User: The target is a DUF3502 domain-containing protein from Clostridia.

Target sequence: MSIGCIPQKDLGFSFDMTPVQTEYAQMQAVEQEYFNPITNGLVEYDEAIDEALKKLDEAGIDCFLEEYQKQFNAFYESKNK

Starting antibody Fv, numbered sequentially along each chain: VH: QVQLVQSGAEVKKPGSSVKVSCKASGGSINNFIISWVRQAPGQGLEWMGWIFRPFGRTNYAQKFQGRVIITADESSNTAYMELNSLKSEDTAVYYCAKKFDFDIIEFFLGLGGPLDIWGQGTMVTVSS VL: DIVLTQTPLSLPVSLGDQASISCRSSQSLNIRYANTPLHWYLQKPGQSPKLLIYKVSNRDSGVPDRFSGSGSGTDFTLKISRVEAEDLGVYFCSQGLPGYILTFGAGTKLELK

Modelled complex:
């Protein structure tokens, strides 16, 4: 399940990164080191992707996604009151 | 509903620059990956690049690297595409379009599209 | 770059006909950890493109169920079970494989005989 699955129903929602600022910084570092080589075509996807995803997990992506969902649900409920 | 409304048509001379705006309504630009796609008269679609403002990230097609600058302004809820050193072959309709969903894994992977909401297009004509 | 080859380039039909449009990729679009990023758009005259089908077979909101997509690897098909007047226009396939720029097929013009 991805964060991006609710785009048209999230009118006015803006994610506050403060609660997961550490995880976000760690994910950015993982992106630069492990994903950018893939997306820039410098390494083969199938050879590099398993480690990249492992590093993303270690960086706290699950915690980041949980917080995003929490904030979106709170926004959605307030919009409907 | 999300809508993207672009600035009006422009006529430019070779060697000049153009900056097309794309204003979002019905949603915050910070929630969208915005792509720019152009279509020369009678031709197919050509992707130019994208921006995701919250992560400070842009990506440009190699063909346009060095000539295109894609930006976004949160306060005006507007994305921009600037194309420099214009040539006659840059004559096209320029579209902004948003990626269907934001998915952080797809974002890190660089998975492209789909583009579900498109602006109305901005005709840019480059002629001497 | 990944080249998408659409056939036919022009598809004359009568209303009520079944239509089938092929999109062939220069390399496999199968990837691990993501759905195949092959999408279909319709562009009517004077309009911007509109998303029809995403990730091979998923209809976008509001797209009639007479549209269906299928395929895997390098070969993909868009089918229209009963062409209506509002379906006329140019159909584009598009791919978004990681590590490559986003590209489009040249288009298939669906037009009346």
């Amino acid at each position: 399940m991805s964060i991006g699955c609710i785009p048209q129903k999230d009118l006015g929602f803006s994610f506050d990164m403060t609660p997961v600022q550490t995880e976000y910084a760690q994910m950015q570092a993982v992106e630069q080191e492990y994903f950018n080589p893939i997306t820039n075509g410098l390494v083969e996807y199938d050879e590099a992707i398993d480690e990249a995803l492992k590093k993303l997990d270690e960086a706290g992506i699950d915690c980041f996604l949980e917080e995003y969902q929490k904030q979106f649900n709170a926004f959605y409920e307030s919009k409907n009151k | 509903q999300v809508q993207l409304v672009q600035s009006g048509a422009e006529v430019k001379k070779p060697g000049s620059s153009v900056k097309v705006s794309c204003k979002a309504s019905g949603g915050s630009i910070n929630n969208f990956i915005i792509s720019w796609v152009r279509q020369a008269p009678g031709q197919g679609l050509e992707w130019m690049g994208w921006i995701f403002r919250p992560f400070g990230r842009t990506n440009y097609a190699q063909k346009f690297q060095g000539r295109v600058i894609i930006t976004a302004d949160e306060s005006s809820n507007t994305a921009y595409m600037e194309l420099n050193s214009l040539k006659s072959e840059d004559t096209a309709v320029y579209y902004c379009a948003k990626k269907f969903d934001f998915d952080i894994i797809e974002f890190f992977l660089g998975l492209g599209g789909p583009l579900d909401i498109w602006g109305q297009g901005t005709m840019v004509t480059v002629s001497s | 770059d990944i080249v998408l080859t659409q056939t036919p380039l022009s598809l004359p039909v009568s209303l009520g006909d079944q239509a089938s449009i092929s999109c062939r990729s220069s390399q496999s679009l199968n990837i691990r950890y993501a759905n195949t990023p092959l999408h279909w758009y319709l562009q009517k005259p004077g309009q911007s493109p509109k998303l029809l089908i995403y990730k091979v077979s998923n209809r976008d909101s509001g797209v009639p169920d007479r549209f269906s997509g299928s395929g895997s690897g390098t070969d993909f098909t868009l089918k229209i079970s009963r062409v209506e007047a509002e379906d006329l226009g140019v159909y584009f396939c598009s791919q978004g494989l990681p590590g490559y720029i986003l590209t489009f097929g040249a288009g298939t013009k669906l037009e009346l005989k």

The structures and effects discussed here come from a prediction model rather than measurement, and real binding may differ.

In the first round, is heavy Asp101→Tyr + light Gly99→Tyr better, worse or the same for binding?

Reply: Worse, by prediction. At the start, heavy Asp101 in CDR-H3 rests against target Cys5, and light Gly99 in CDR-L3 grazes target Ile38, Thr39 and Gly41. The variant has no reliable pose. Either new ring might crowd the interface, and the starting design stays the parent.

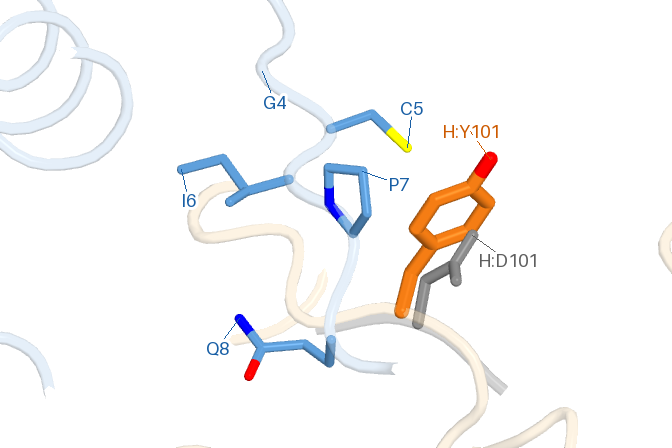
Heavy Asp101→Tyr near target Cys5 and Gln8, with the old side chain gray, the new one orange and target residues blue. Here and below, any dashes link polar atoms that lie close in one sampled model; the discussion ignores those that don't recur across predictions.

User: Tell me if heavy Pro54→Tyr + heavy Phe107→Trp compromises binding.

Reply: Yes, predicted binding falls sharply. In the parent, heavy Pro54 in CDR-H2 only brushes target Tyr24, and heavy Phe107 only brushes target Glu31. The model cannot place the variant with confidence, so slight contact need not mean room for a larger ring.

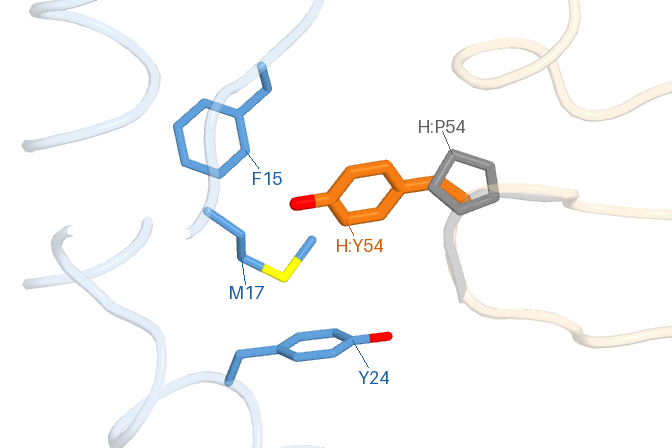
Heavy Pro54→Tyr laid onto the parent's pose, with target Phe15, Met17 and Tyr24.

User: What verdict would you give heavy Leu109→Pro?

Reply: Very unfavourable; predicted binding drops steeply. Heavy Leu109 in CDR-H3 sits against a hydrophobic patch of target Phe35, Tyr45 and Ile49. With proline, no dependable pose emerges, probably because it reaches less far and constrains the loop's backbone.

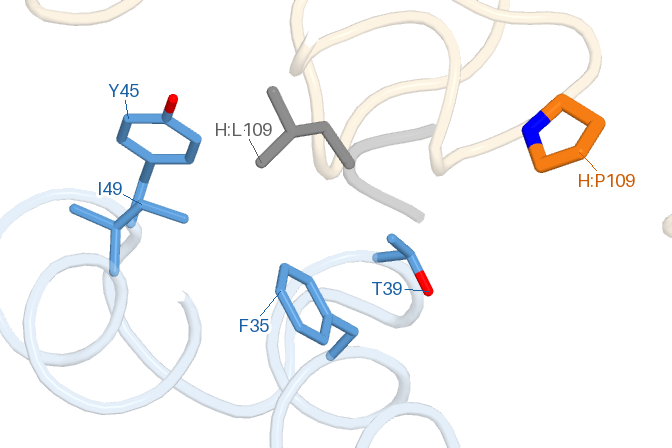
Heavy Leu109→Pro laid onto the parent's pose, with target Phe35, Tyr45 and Ile49.

User: State how heavy Phe108→Asp + heavy Gly110→Ala alters the interaction.

Reply: The modelled interaction is greatly diminished. Heavy Phe108 lies against target Met27, Glu31, Phe35 and Leu56, while heavy Gly110 skims target Thr39. The variant's placement is uncertain. Aspartate would bring negative charge to a mostly greasy site beside a glutamate, though the alanine may contribute too.

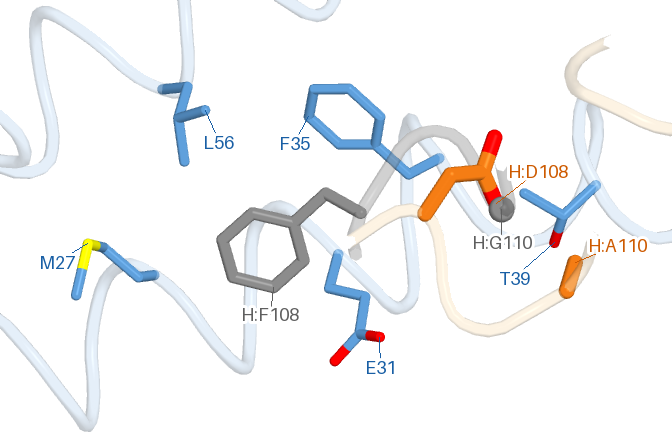
Heavy Phe108→Asp + heavy Gly110→Ala laid onto the parent's pose, with target Met27, Glu31, Phe35, Thr39 and Leu56.

User: Does light Ile31→Pro + light Arg32→Gln damage the interface?

Reply: Yes, binding is expected to suffer badly. In CDR-L1, light Ile31 leans on target Tyr45. Light Arg32 hydrogen-bonds to target Tyr45 through its own backbone and to the backbone of target Asp46, and forms salt bridges with target Asp46 and Asp50. The variant finds no convincing pose. Glutamine cannot form those bridges and proline may distort the loop, but the effects cannot be separated.

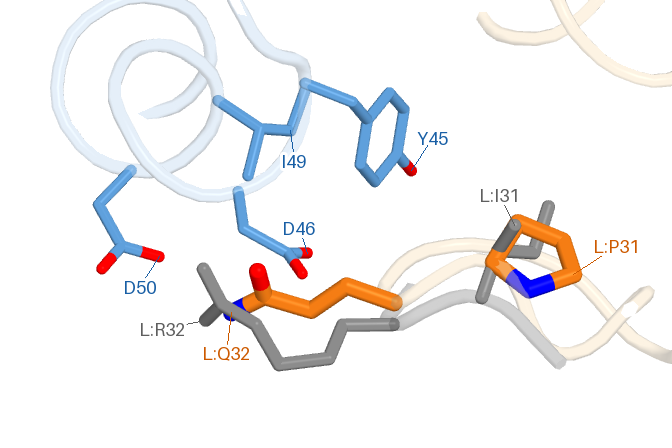
Light Ile31→Pro + light Arg32→Gln laid onto the parent's pose, with target Tyr45, Asp46 and Asp50.

User: Verdict on light Tyr33→Trp?

Reply: About neutral, as predicted. Light Tyr33 covers target Ile49, Asp50 and Leu53 and hydrogen-bonds to that aspartate. Tryptophan, also an aromatic donor, keeps the bond and both hydrophobic partners, and reaches target Ile3. Small gains elsewhere may be offset by light Arg32 losing its bridge to target Asp46. The parent is unchanged.

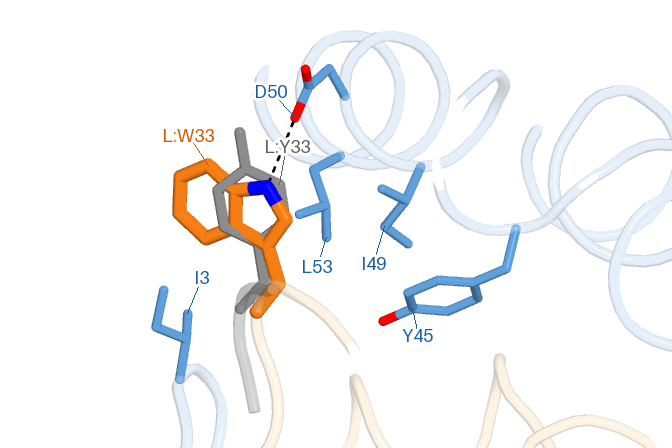
Light Tyr33→Trp with target Ile3, Ile49, Asp50 and Leu53.

User: Is heavy Asn30→Ser + heavy Leu109→Tyr better, worse or the same as the parent?

Reply: Far worse in the prediction. Heavy Asn30 in CDR-H1 hardly meets target Ser14, whereas heavy Leu109 occupies the hydrophobic patch. No pose is trustworthy afterwards. A rigid, bulkier tyrosine fitting that patch poorly seems the likelier cause, though the serine is not tested alone.

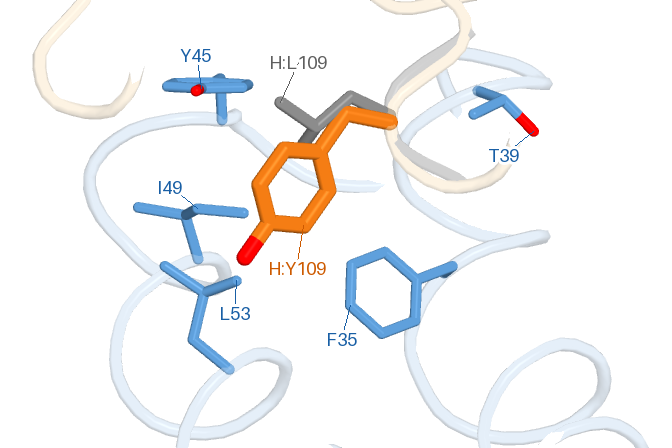
Heavy Leu109→Tyr laid onto the parent's pose, with target Phe35, Tyr45 and Ile49.

User: Tell me if heavy Asp103→Gln + heavy Phe108→Ala compromises binding.

Reply: Yes, severely, according to the model. Heavy Asp103 hydrogen-bonds to target Ser2, and the heavy Phe108 ring fills the site around target Phe35 and Leu56. The variant has no settled pose. Alanine would leave that site largely empty, and glutamine may also disturb the bond.

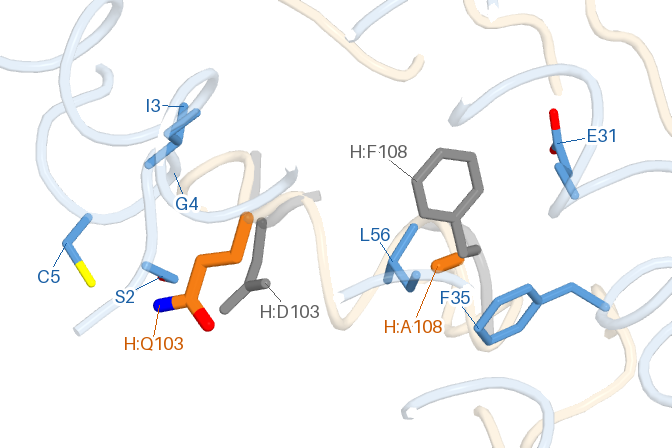
Heavy Asp103→Gln + heavy Phe108→Ala laid onto the parent's pose, with target Ser2, Glu31, Phe35 and Leu56.

User: What verdict would you give heavy Pro54→Leu?

Reply: Favourable; predicted binding goes up. Where proline just grazes target Tyr24, leucine nestles against target Phe15. Its flexible hydrophobic side chain may fit where the earlier tyrosine might not, although that edit had a partner. Elsewhere, light Tyr100 gains a hydrogen bond to target Glu31 and contact with target Thr39, while heavy Leu109 loses target Ile49. This becomes the parent.

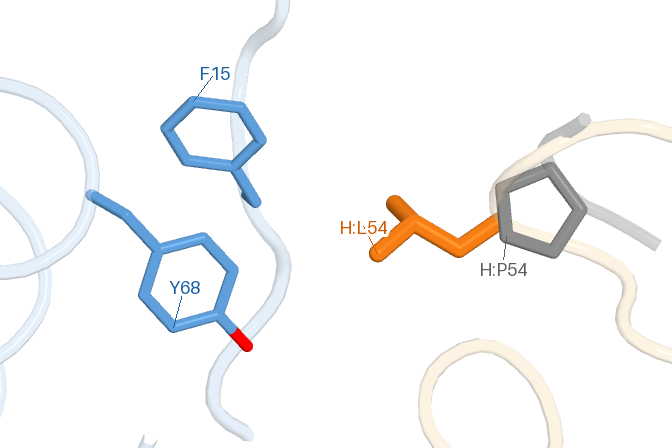
Heavy Pro54→Leu with target Phe15 and Tyr68.

User: State how heavy Phe100→Arg + heavy Phe108→Tyr alters the interaction.

Reply: The computed interaction is enhanced. Heavy Tyr108 keeps the phenylalanine's partners, target Met27, Glu31, Phe35 and Leu56. Heavy Phe100 only skims target Gln8, and its replacement puts a positive charge near target Lys9, normally a drawback. Heavy Phe32 newly meets target Gln8, but the contacts do not really explain the gain. Both edits join the parent.

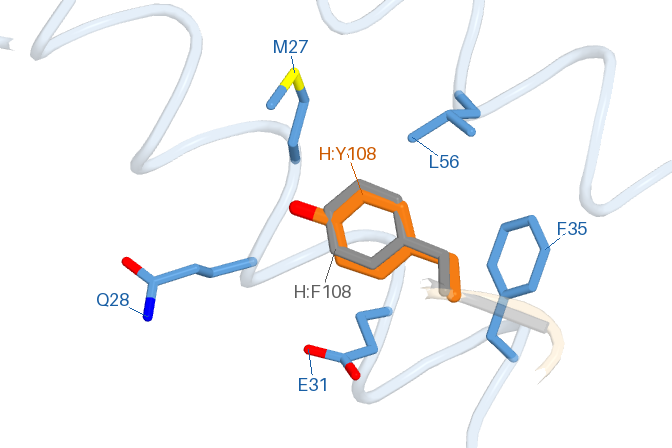
Heavy Phe108→Tyr with target Met27, Glu31, Phe35 and Leu56.

User: Does heavy Gly27→Ser + light Arg32→Glu damage the interface?

Reply: Yes, predicted binding suffers greatly. Heavy Gly27 brushes target Leu11 and Gly12, and light Arg32 pairs with target Asp46 and Asp50. Neither replacement holds a stable contact, the pose shifts, and heavy Leu109 leaves target Tyr45. Repulsion between the glutamate and the aspartates is a plausible cause, though the serine changes too.

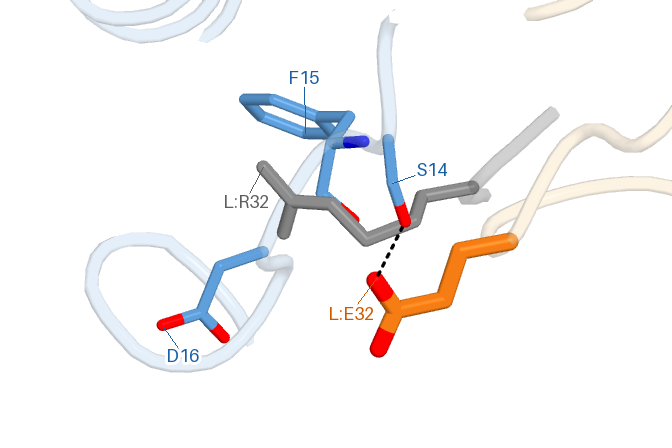
Light Arg32→Glu with the old binder laid onto the new pose, showing target Ser14, Phe15 and Asp16.

User: Verdict on heavy Ile104→Leu + light Tyr33→Arg?

Reply: Beneficial, the model predicts. Heavy Leu104 keeps the isoleucine's hydrophobic partners, target Ile61, Phe64 and Leu65, but loses the contact and backbone hydrogen bond with target Gly4. Light Arg33 still lies along target Ile49 and Leu53, and replaces the hydrogen bond to target Asp50 with a salt bridge. Light Arg32 trades its bridge to target Asp46 for packing. The added positive charge may suit this acidic stretch, but neither edit is isolated. Both carry forward.

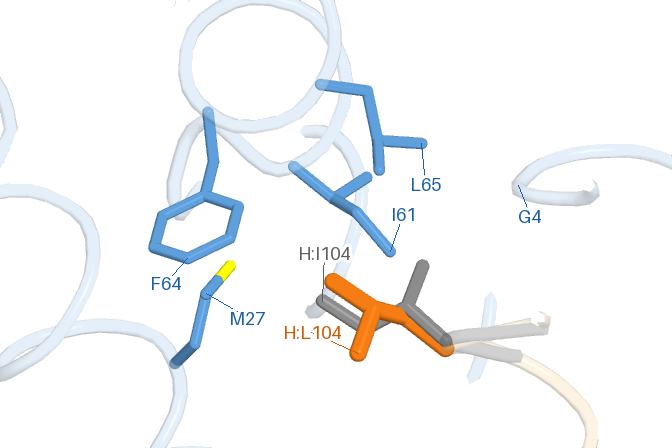
Heavy Ile104→Leu with target Gly4, Ile61, Phe64 and Leu65.

User: Is heavy Tyr108→Phe better, worse or the same as the parent?

Reply: About the same, by prediction. Both rings touch target Met27, Glu31, Phe35 and Leu56, with small contact changes in CDR-H2. The hydroxyl therefore seems dispensable, hinting that heavy Arg100 mattered in the earlier pair, although the background now differs. The parent keeps tyrosine.

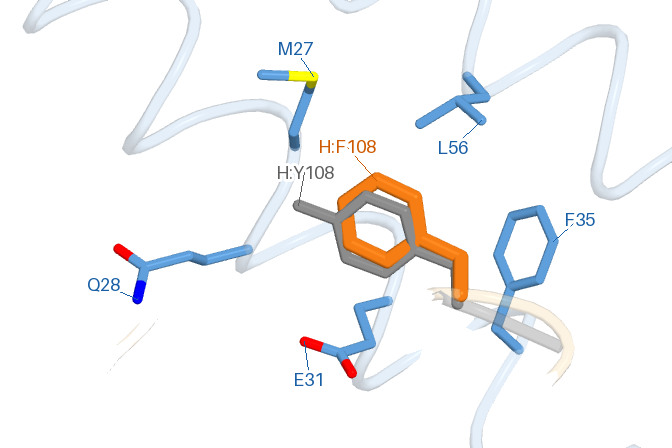
Heavy Tyr108→Phe with target Met27, Glu31, Phe35 and Leu56.

User: Tell me if heavy Tyr108→Thr compromises binding.

Reply: Yes, a large loss is predicted. The ring spans the site from target Met27 to Leu56, and with threonine the model finds no reliable pose. This lone edit suggests that a short, polar side chain cannot fill the space.

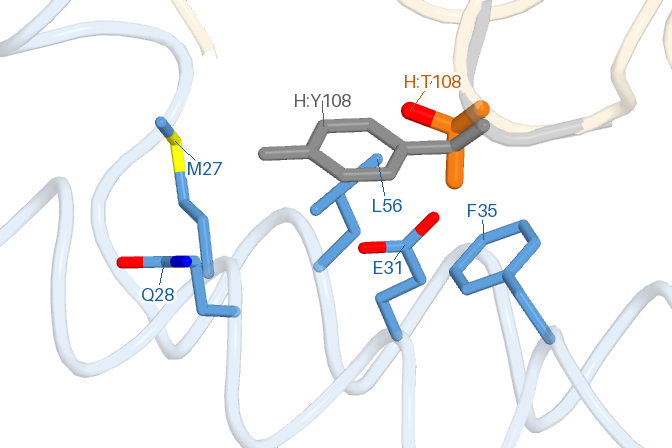
Heavy Tyr108→Thr laid onto the parent's pose, with target Met27, Phe35 and Leu56.

User: What verdict would you give heavy Tyr108→Leu + heavy Leu109→Met?

Reply: Strongly unfavourable; predicted binding goes far down. Heavy Leu108 retains target Glu31, Phe35 and Leu56 but loses target Met27. Heavy Met109 touches target Tyr45 and Ile49, where the parent's leucine touches target Phe35 and Ile49. Heavy Leu54 also loses target Phe15, and new hydrogen bonds to target Ser2 and Gln8 do not appear to compensate. Hydrophobicity without the matching shape seems insufficient, though either edit could be responsible.

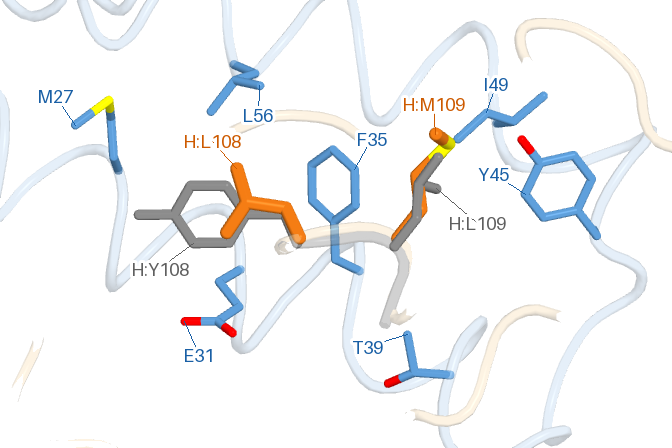
Heavy Tyr108→Leu + heavy Leu109→Met with target Met27, Phe35, Tyr45, Ile49 and Leu56.

User: Which design is best overall, and what does this target want?

Reply: The best carries heavy Pro54→Leu + heavy Phe100→Arg + heavy Ile104→Leu + heavy Phe108→Tyr + light Tyr33→Arg. It is predicted to bind far better than the start, with a confidently modelled interface.

Final sequence: VH: QVQLVQSGAEVKKPGSSVKVSCKASGGSINNFIISWVRQAPGQGLEWMGWIFRLFGRTNYAQKFQGRVIITADESSNTAYMELNSLKSEDTAVYYCAKKRDFDLIEFYLGLGGPLDIWGQGTMVTVSS VL: DIVLTQTPLSLPVSLGDQASISCRSSQSLNIRRANTPLHWYLQKPGQSPKLLIYKVSNRDSGVPDRFSGSGSGTDFTLKISRVEAEDLGVYFCSQGLPGYILTFGAGTKLELK

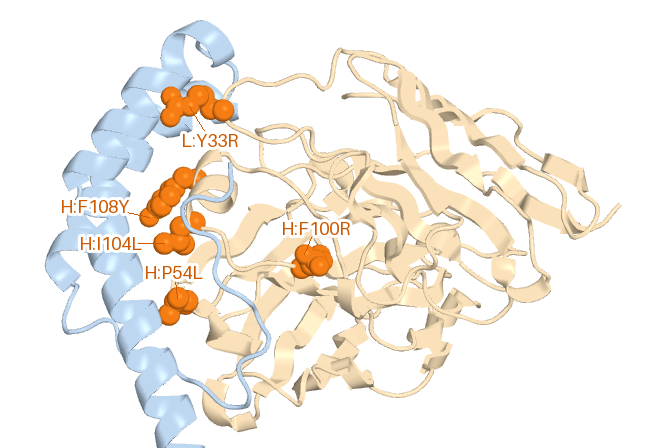
The final complex, with the target pale blue, the binder pale orange and side chains that differ from the start as orange spheres.

The predictions favor a hydrophobic CDR-H3 core: phenylalanine or tyrosine at heavy 108 against target Met27, Phe35 and Leu56, leucine at heavy 109 against target Phe35 and Ile49, and leucine or isoleucine at heavy 104 against target Ile61, Phe64 and Leu65. In CDR-H2, they favor leucine at heavy 54 beside target Phe15.

Around that core, the model favors arginines at light 32 and 33 facing target Asp46 and Asp50, although light 33 also accepts tyrosine or tryptophan. Heavy Arg57 and light Tyr100 pair with target Glu31, but neither is tested by an edit.

The predictions argue against a short, polar side chain at heavy 108 and proline at heavy 109. With less certainty, because the edits come in pairs, they also disfavor other non-aromatic residues at heavy 108, tyrosine or methionine at heavy 109, removing or reversing the charge at light 32, and adding bulky rings where the binder only grazes the target.